# Fitting a nanobody to a phage tail protein

The target was a phage tail protein from Pseudomonas sp. 8Z: MTMFYDAVTGFFHDYSRPGFAEVSHERWVELMGASGRGNVIIPDSNGVPTEVAPSKPVLNCDQVRWMRLEAYRIESDPLKLEAEHDALVSGGVPDYTAWLAKVEEIKLRFPLPQT

The starting binder was a nanobody of 118 residues: QVQLQESGGGLVQAGGSLRLSCAASGSLSNYLFAGWYRQAPGKEREFVAAIALFGSTKYADSVKGRFTISRDNAKNTVYLQMNSLKPEDTAVYYCAVGYTSDNYLDYWGQGTQVTVSS

Backbone model:
């Protein structure tokens, strides 16, 4: 049975209206498996349903800062503490190279939004 | 590689409650974050809630006070208790986990539909 895709709502229908994209039965069956493959269905520029991998959502500054703080706690703070402990034991100056590199890696992983 | 399976979605009247579950095929302790995202038709996928490895939580402003995220590490399951549901909460809800020491990839579940009728 031919199906029809409403690009505005994202629903498939067994009836047509102006603006719906025609979808063959075989294509509709394939698209109905998208969630089992970890994918989503979105319209293309012509309103035709396409299967795409989900994108990572845009996070606001508070959410990014929260994620960074949790990452620092687990990944970078221990490197700082280890450098400080080693320096106290040896009587030397802390080597912060590993800590600072991890902090920069975390910032790239969780970038702040521009606004 | 972890596989995530959501369950608990369905149709509910406004003001009602649902509890979503996300069963993971591996240990949740391997990930810094476990959380829930949602996508309504024609909209981008948006953050709903997340729980960090040590138990800190973060919520989108639109769900604060109504939704509660929790985790059971013994069962490798993340929960989202959704109370006082509104038609605006209608979406496909996706479970996700993120962070390994070696990469930046998130792993996503297949999604579960939540529909809130007025």
């Amino acid at each position: 049975m031919t199906m029809f895709y409403d690009a505005v709502t994202g629903f498939f229908h067994d009836y047509s209206r102006p603006g719906f994209a025609e979808v063959s039965h075989e294509r509709w069956v394939e698209l109905m498996g998208a969630s089992g493959r970890g994918n989503v269905i979105i319209p293309d520029s012509n309103g035709v349903p396409t299967e795409v991998a989900p994108s990572k959502p845009v996070l606001n500054c508070d959410q990014v800062r929260w994620m960074r703080l949790e990452a620092y706690r687990i990944e970078s703070d221990p490197l700082k503490l280890e450098a400080e402990h080693d320096a106290l034991v040896s009587g030397g100056v802390p080597d912060y190279t590993a800590w600072l590199a991890k902090v920069e890696e975390i910032k790239l992983r969780f970038p702040l939004p521009q606004t | 590689q972890v596989q995530l399976q959501e369950s608990g979605g369905g149709l509910v009247q406004a003001g009602g409650s649902l509890r979503l579950s996300c069963a993971a095929s591996g240990s949740l302790s391997n990930y810094l974050f476990a959380g829930w995202y949602r996508q309504a038709p024609g909209k981008e996928r948006e953050f709903v809630a997340a729980i960090a490895l040590f138990g800190s939580t973060k919520y989108a402003d639109s769900v604060k006070g109504r939704f509660t995220i929790s985790r059971d590490n013994a069962k490798n399951t993340v929960y989202l208790q959704m109370n006082s549901l509104k038609p605006e909460d209608t979406a496909v809800y996706y479970c996700a986990v993120g962070y390994t020491s070696d990469n930046y990839l998130d792993y996503w579940g297949q999604g579960t539909q939540v529909t809130v009728s007025s």

The site centred on a helical stretch of the target, where Trp66, Met67 and Ile74 lay among charged residues, with Pro57 and Phe110 in nearby loops. The nanobody met it with its framework and its binding loops, CDR1, CDR2 and CDR3. We will number both chains sequentially, without an antibody scheme.

None of these binders was made or tested; every structure and outcome was computed. Each variant was built on the best design so far, the incumbent.

## 1. Positions 32, 33 and 56

With aspartate in place of Leu32, valine in place of Phe33 and alanine in place of Ser56, the complex was predicted to form far less readily. No reliable binding mode emerged. In CDR1, Leu32 had touched the target's Ile74, and Phe33 its Trp66, Met67, Glu70 and Phe110; CDR2's Ser56 had hydrogen-bonded to that tryptophan. Any of these losses could have mattered.

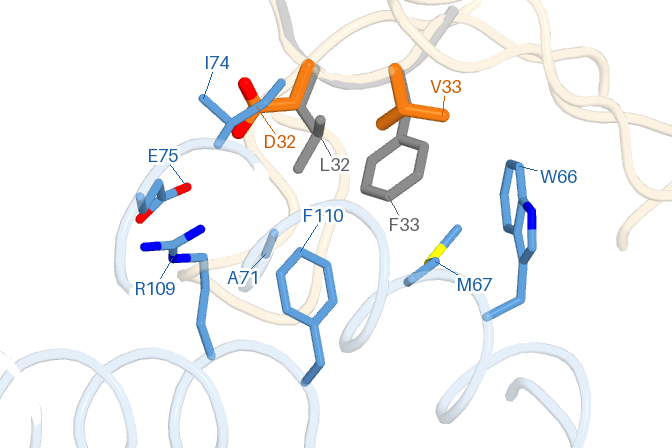
Valine at 33 and aspartate at 32, overlaid on the earlier pose near target Trp66, Met67 and Ile74, with old side chains gray, new ones orange and target residues blue. The close-ups each come from a single predicted structure, whose polar contacts are dashed; some don't hold up in repeat predictions, and the text doesn't count them.

## 2. Positions 54 and 101

Given leucine in place of Phe54 and glycine in place of Ser101, the variant was expected to surpass the incumbent, and it took over. In CDR2, Leu54 kept target Ile74 but let go of Arg73. In CDR3, where serine had lacked a steady partner, glycine's backbone hydrogen-bonded to target Glu75 and Arg109. Its flexibility may have let the loop settle closer.

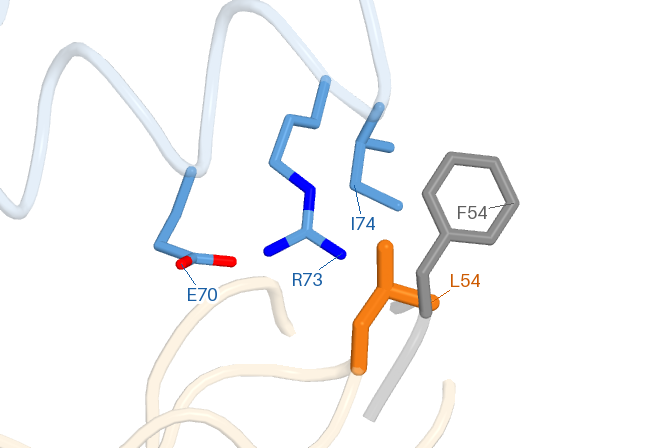
Leucine at 54 beside target Glu70, Arg73 and Ile74.

## 3. Positions 100, 102 and 105

After isoleucine went in place of Thr100, serine in place of Asp102 and proline in place of Leu105, predicted affinity was far higher. This became the incumbent.

Ile100 rested against target Glu75, which threonine had only grazed. The binder's Asp102 had paired with the target's Lys102 but sat near its like-charged Glu105; serine gave up both and made a backbone hydrogen bond to target Arg109. Pro105 reached target Pro57, while the binder's Tyr104 shifted onto target Met67 and Phe110. Better packing and less repulsion probably both contributed.

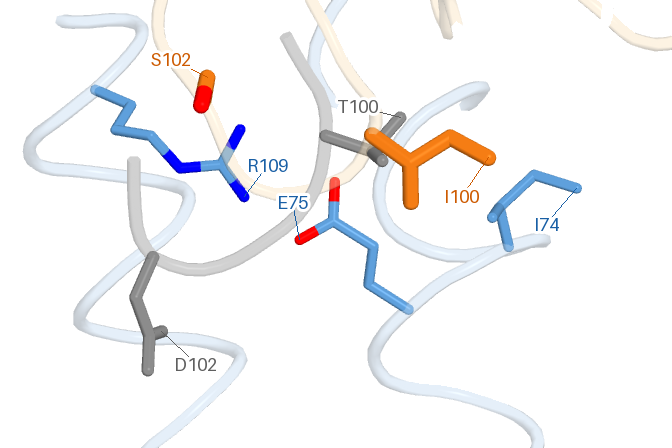
Serine at 102 and isoleucine at 100 near target Glu75 and Arg109, with the old binder overlaid on the new pose.

## 4. Positions 54, 104 and 105

For phenylalanine in place of both Leu54 and Tyr104, with leucine in place of Pro105, the computed result was a loss of binding. Position 54 kept its partners, but 104 lost target Phe110 and 105 lost target Pro57, making CDR3 the likelier source of trouble.

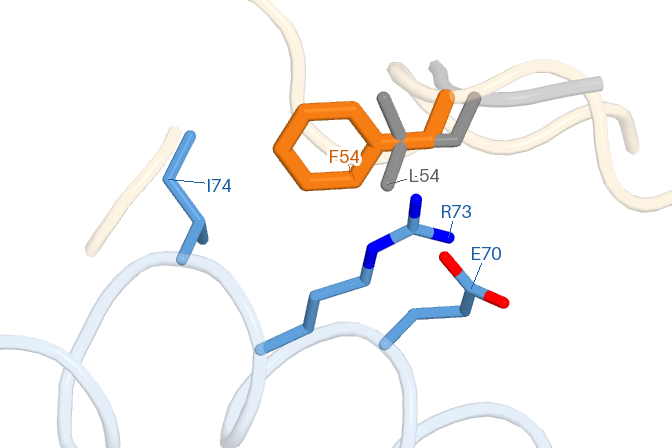
Phenylalanine at 54 beside target Glu70, Arg73 and Ile74.

## 5. Positions 53, 58 and 105

Next came tyrosine in place of Leu53, arginine in place of Lys58 and asparagine in place of Pro105, giving a binder predicted to be looser. Tyr53 still met target Ile74. Arginine preserved the positive charge, yet lost lysine's salt bridge to target Asp62, and polar Asn105 only brushed target Pro57.

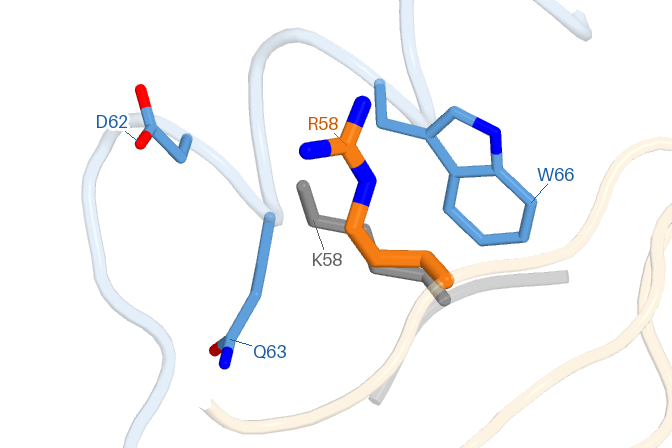
Arginine at 58 beside target Asp62, Gln63 and Trp66.

## 6. Positions 50 and 52

When phenylalanine was introduced in place of Ala50 and leucine in place of Ala52, modelled binding was greatly weakened. The nanobody could not be placed with confidence. Both CDR2 alanines had lain against target Trp66, whose broad ring probably left little room for anything larger.

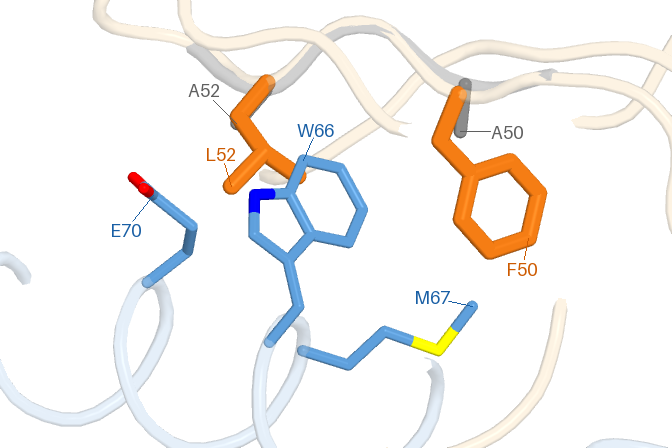
Leucine at 52 and phenylalanine at 50, overlaid on the earlier pose near target Trp66, Met67 and Glu70.

## 7. Positions 58 and 103

With glutamine in place of Lys58 and histidine in place of Asn103, the complex was predicted to form about as readily, so the incumbent stayed. Glutamine exchanged the salt bridge to target Asp62 for a hydrogen bond to its backbone, while histidine leaned more fully on target Arg109. The bridge therefore seemed replaceable when other contacts compensated.

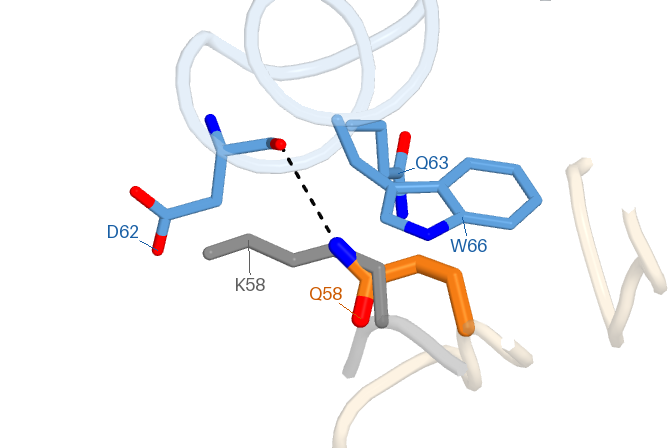
Glutamine at 58 beside target Asp62, Gln63 and Trp66.

## 8. Positions 33 and 104

Given aspartate in place of Phe33 and phenylalanine in place of Tyr104, the variant was expected to fall far short of the incumbent. Its placement was uncertain. Both original rings had covered target Met67 and Phe110, and burying a carboxylate in that oily patch was probably costly.

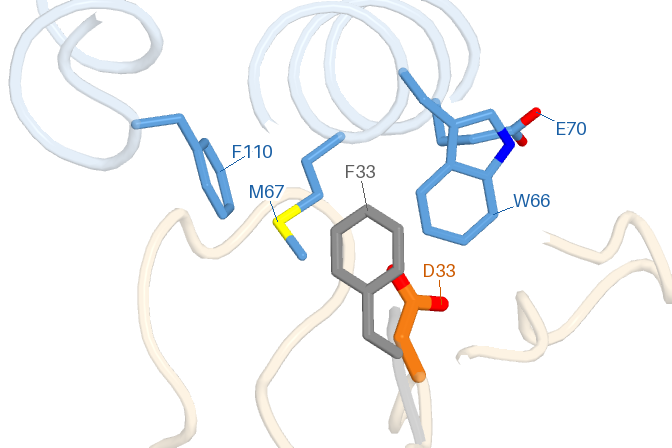
Aspartate at 33, overlaid on the earlier pose near target Trp66, Met67, Glu70 and Phe110.

## 9. Positions 52, 53 and 101

After valine went in place of both Ala52 and Leu53, and threonine in place of Gly101, predicted affinity was far lower. No convincing complex appeared. Branching at 52 may have crowded target Trp66, or threonine may have disfavored the backbone shape that reached target Glu75.

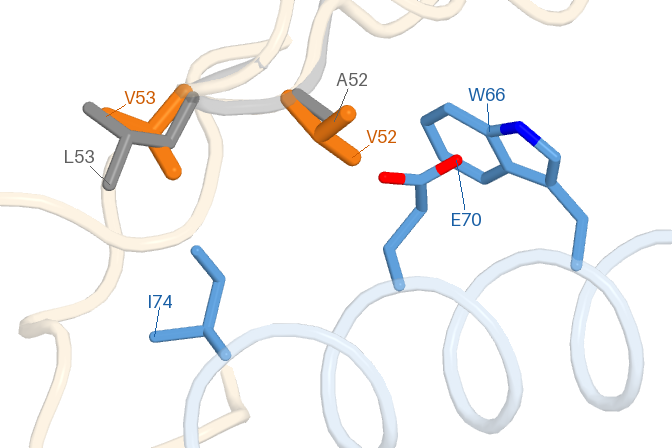
Valines at 52 and 53, overlaid on the earlier pose near target Trp66, Glu70 and Ile74.

## 10. Positions 33 and 54

For isoleucine in place of Phe33 and arginine in place of Leu54, computed binding was roughly at parity, and the incumbent remained. Isoleucine held target Trp66 and Met67 but lost Glu70 and Phe110. Arginine gained a salt bridge to target Glu70 while sitting near the like-charged Arg73. Gains and losses may have cancelled.

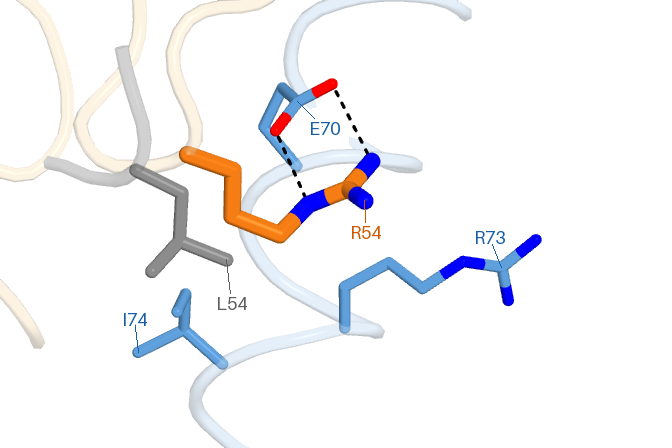
Arginine at 54 beside target Glu70, Arg73 and Ile74.

## 11. Positions 33 and 104

Here it was glycine in place of Phe33 and arginine in place of Tyr104, and the binder was predicted to be far looser. No dependable arrangement was found. Removing both rings presumably left target Met67 and Phe110 without adequate nonpolar cover.

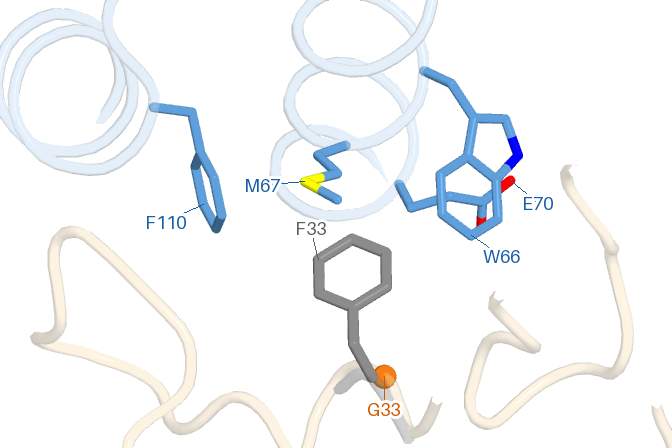
Glycine at 33, overlaid on the earlier pose near target Trp66, Met67 and Phe110.

## 12. Positions 53 and 104

When isoleucine was introduced in place of Leu53 and proline in place of Tyr104, modelled binding was sharply weakened. Ile53 retained target Ile74, whereas Pro104 kept target Phe110 but lost Met67. A second proline beside Pro105 may also have constrained CDR3 awkwardly.

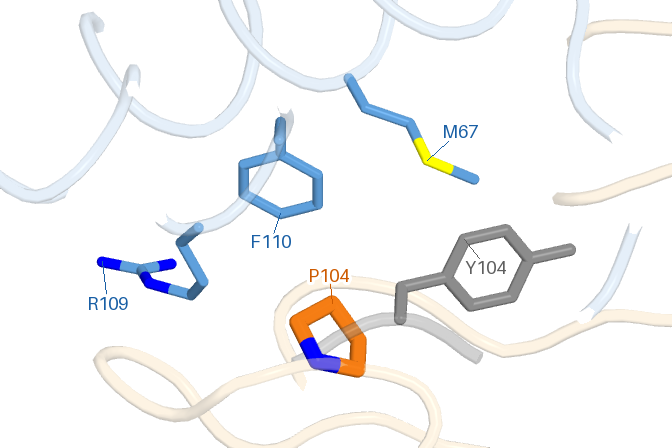
Proline at 104 beside target Met67, Arg109 and Phe110.

## 13. Positions 32 and 101

With valine in place of Leu32 and aspartate in place of Gly101, the complex was predicted to form far less readily. The shorter valine lost target Ala71, and position 101 lost its hydrogen bond to target Glu75, perhaps through repulsion between the acids. Ser102 and Pro105 also parted from target Arg109 and Pro57, suggesting a disturbance along CDR3.

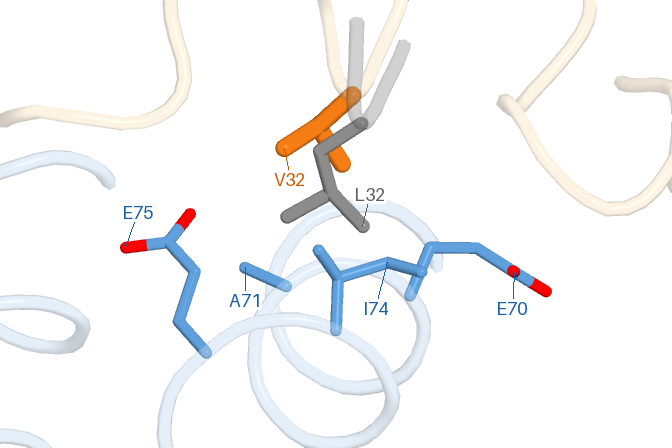
Valine at 32 beside target Ala71, Ile74 and Glu75.

## 14. Positions 33, 53 and 101

Given leucine in place of Phe33, lysine in place of Leu53 and aspartate in place of Gly101, the variant was expected to trail the incumbent by a wide margin. Leu33 kept only target Trp66 and Met67, while Lys53 still touched target Ile74. CDR3 again lost its hydrogen bonds to target Glu75 and Arg109, and Tyr104 left its nonpolar patch, casting further suspicion on the aspartate.

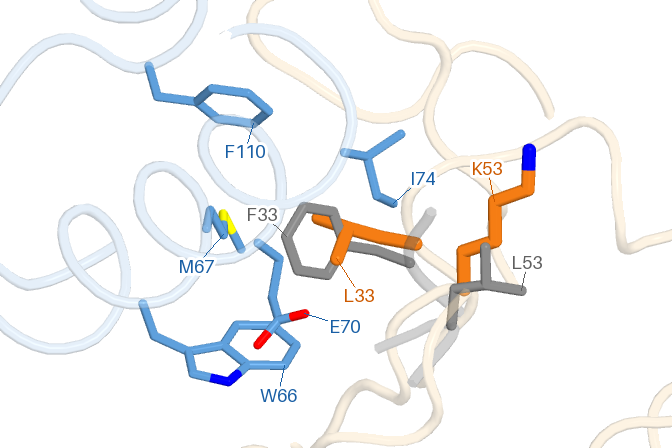
Leucine at 33 and lysine at 53 near target Trp66, Met67 and Ile74.

## 15. Positions 52, 101 and 102

After asparagine went in place of both Ala52 and Gly101, and tyrosine in place of Ser102, predicted affinity was much lower. No trustworthy fit emerged. Three small residues had grown where they met target Trp66, Glu75 and Arg109, so crowding was plausible.

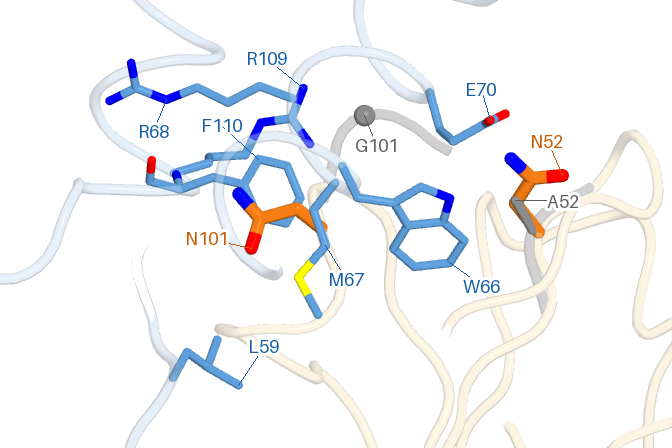
Asparagines at 52 and 101, overlaid on the earlier pose near target Trp66, Glu70 and Arg109.

## 16. Positions 56, 103 and 105

For methionine in place of both Ser56 and Pro105, with tyrosine in place of Asn103, the computed result was a large loss of binding. Serine had hydrogen-bonded to target Trp66 and Glu70; methionine, lacking a hydroxyl, merely rested on the glutamate. Met105 lost target Pro57, and Tyr103's contact with target Arg109 apparently could not compensate.

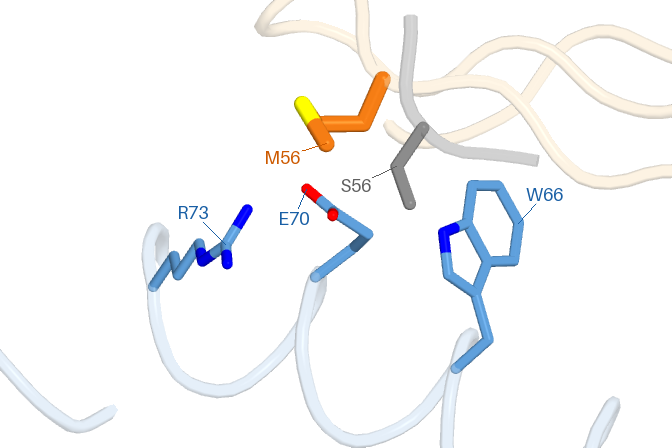
Methionine at 56 beside target Trp66, Glu70 and Arg73.

## 17. Positions 56, 101 and 103

Then came leucine in place of Ser56, serine in place of Gly101 and valine in place of Asn103, giving a binder predicted to be much looser. Its position on the target was unresolved. Leucine could not supply serine's hydrogen bonds, and losing glycine may have stiffened CDR3.

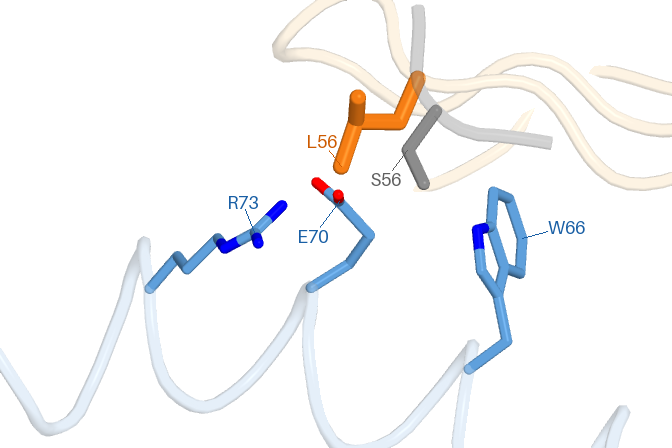
Leucine at 56 beside target Trp66, Glu70 and Arg73.

## What the predictions favored

The best design was variant 3, predicted to bind far better than the start. It carried Leu54, Ile100, Gly101, Ser102 and Pro105: QVQLQESGGGLVQAGGSLRLSCAASGSLSNYLFAGWYRQAPGKEREFVAAIALLGSTKYADSVKGRFTISRDNAKNTVYLQMNSLKPEDTAVYYCAVGYIGSNYPDYWGQGTQVTVSS

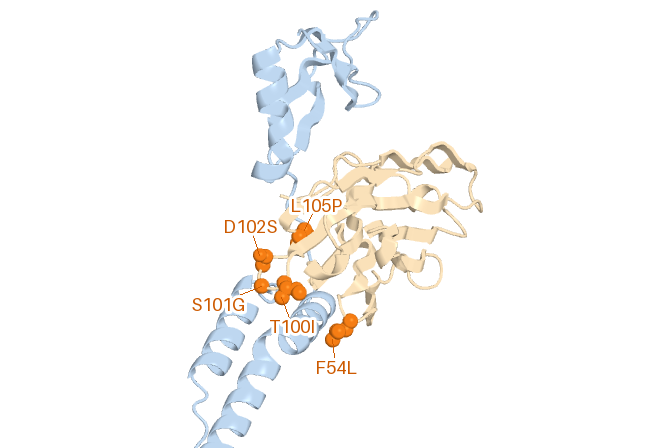
The final complex, with the target pale blue, the binder pale orange and side chains differing from the start as orange spheres.

Because substitutions always came in groups, the lessons for single positions remained inferences. The predictions favored nonpolar bulk over target Met67 and Phe110, supplied by the binder's Phe33 and Tyr104, though isoleucine at 33 was tolerated in one pairing. Around target Trp66, they favored alanines at 50 and 52, a hydrogen-bonding serine at 56, and a side chain at 58 able to bond with target Asp62. Leucines at 32, 53 and 54 covered target Ile74.

In CDR3, they favored isoleucine at 100 against target Glu75, small residues at 101 and 102 for backbone hydrogen bonds to target Glu75 and Arg109, and proline at 105 against target Pro57. They disfavored variants with a tiny or acidic residue at 33, added bulk at 50, 52 or 56, or any tested replacement for Gly101.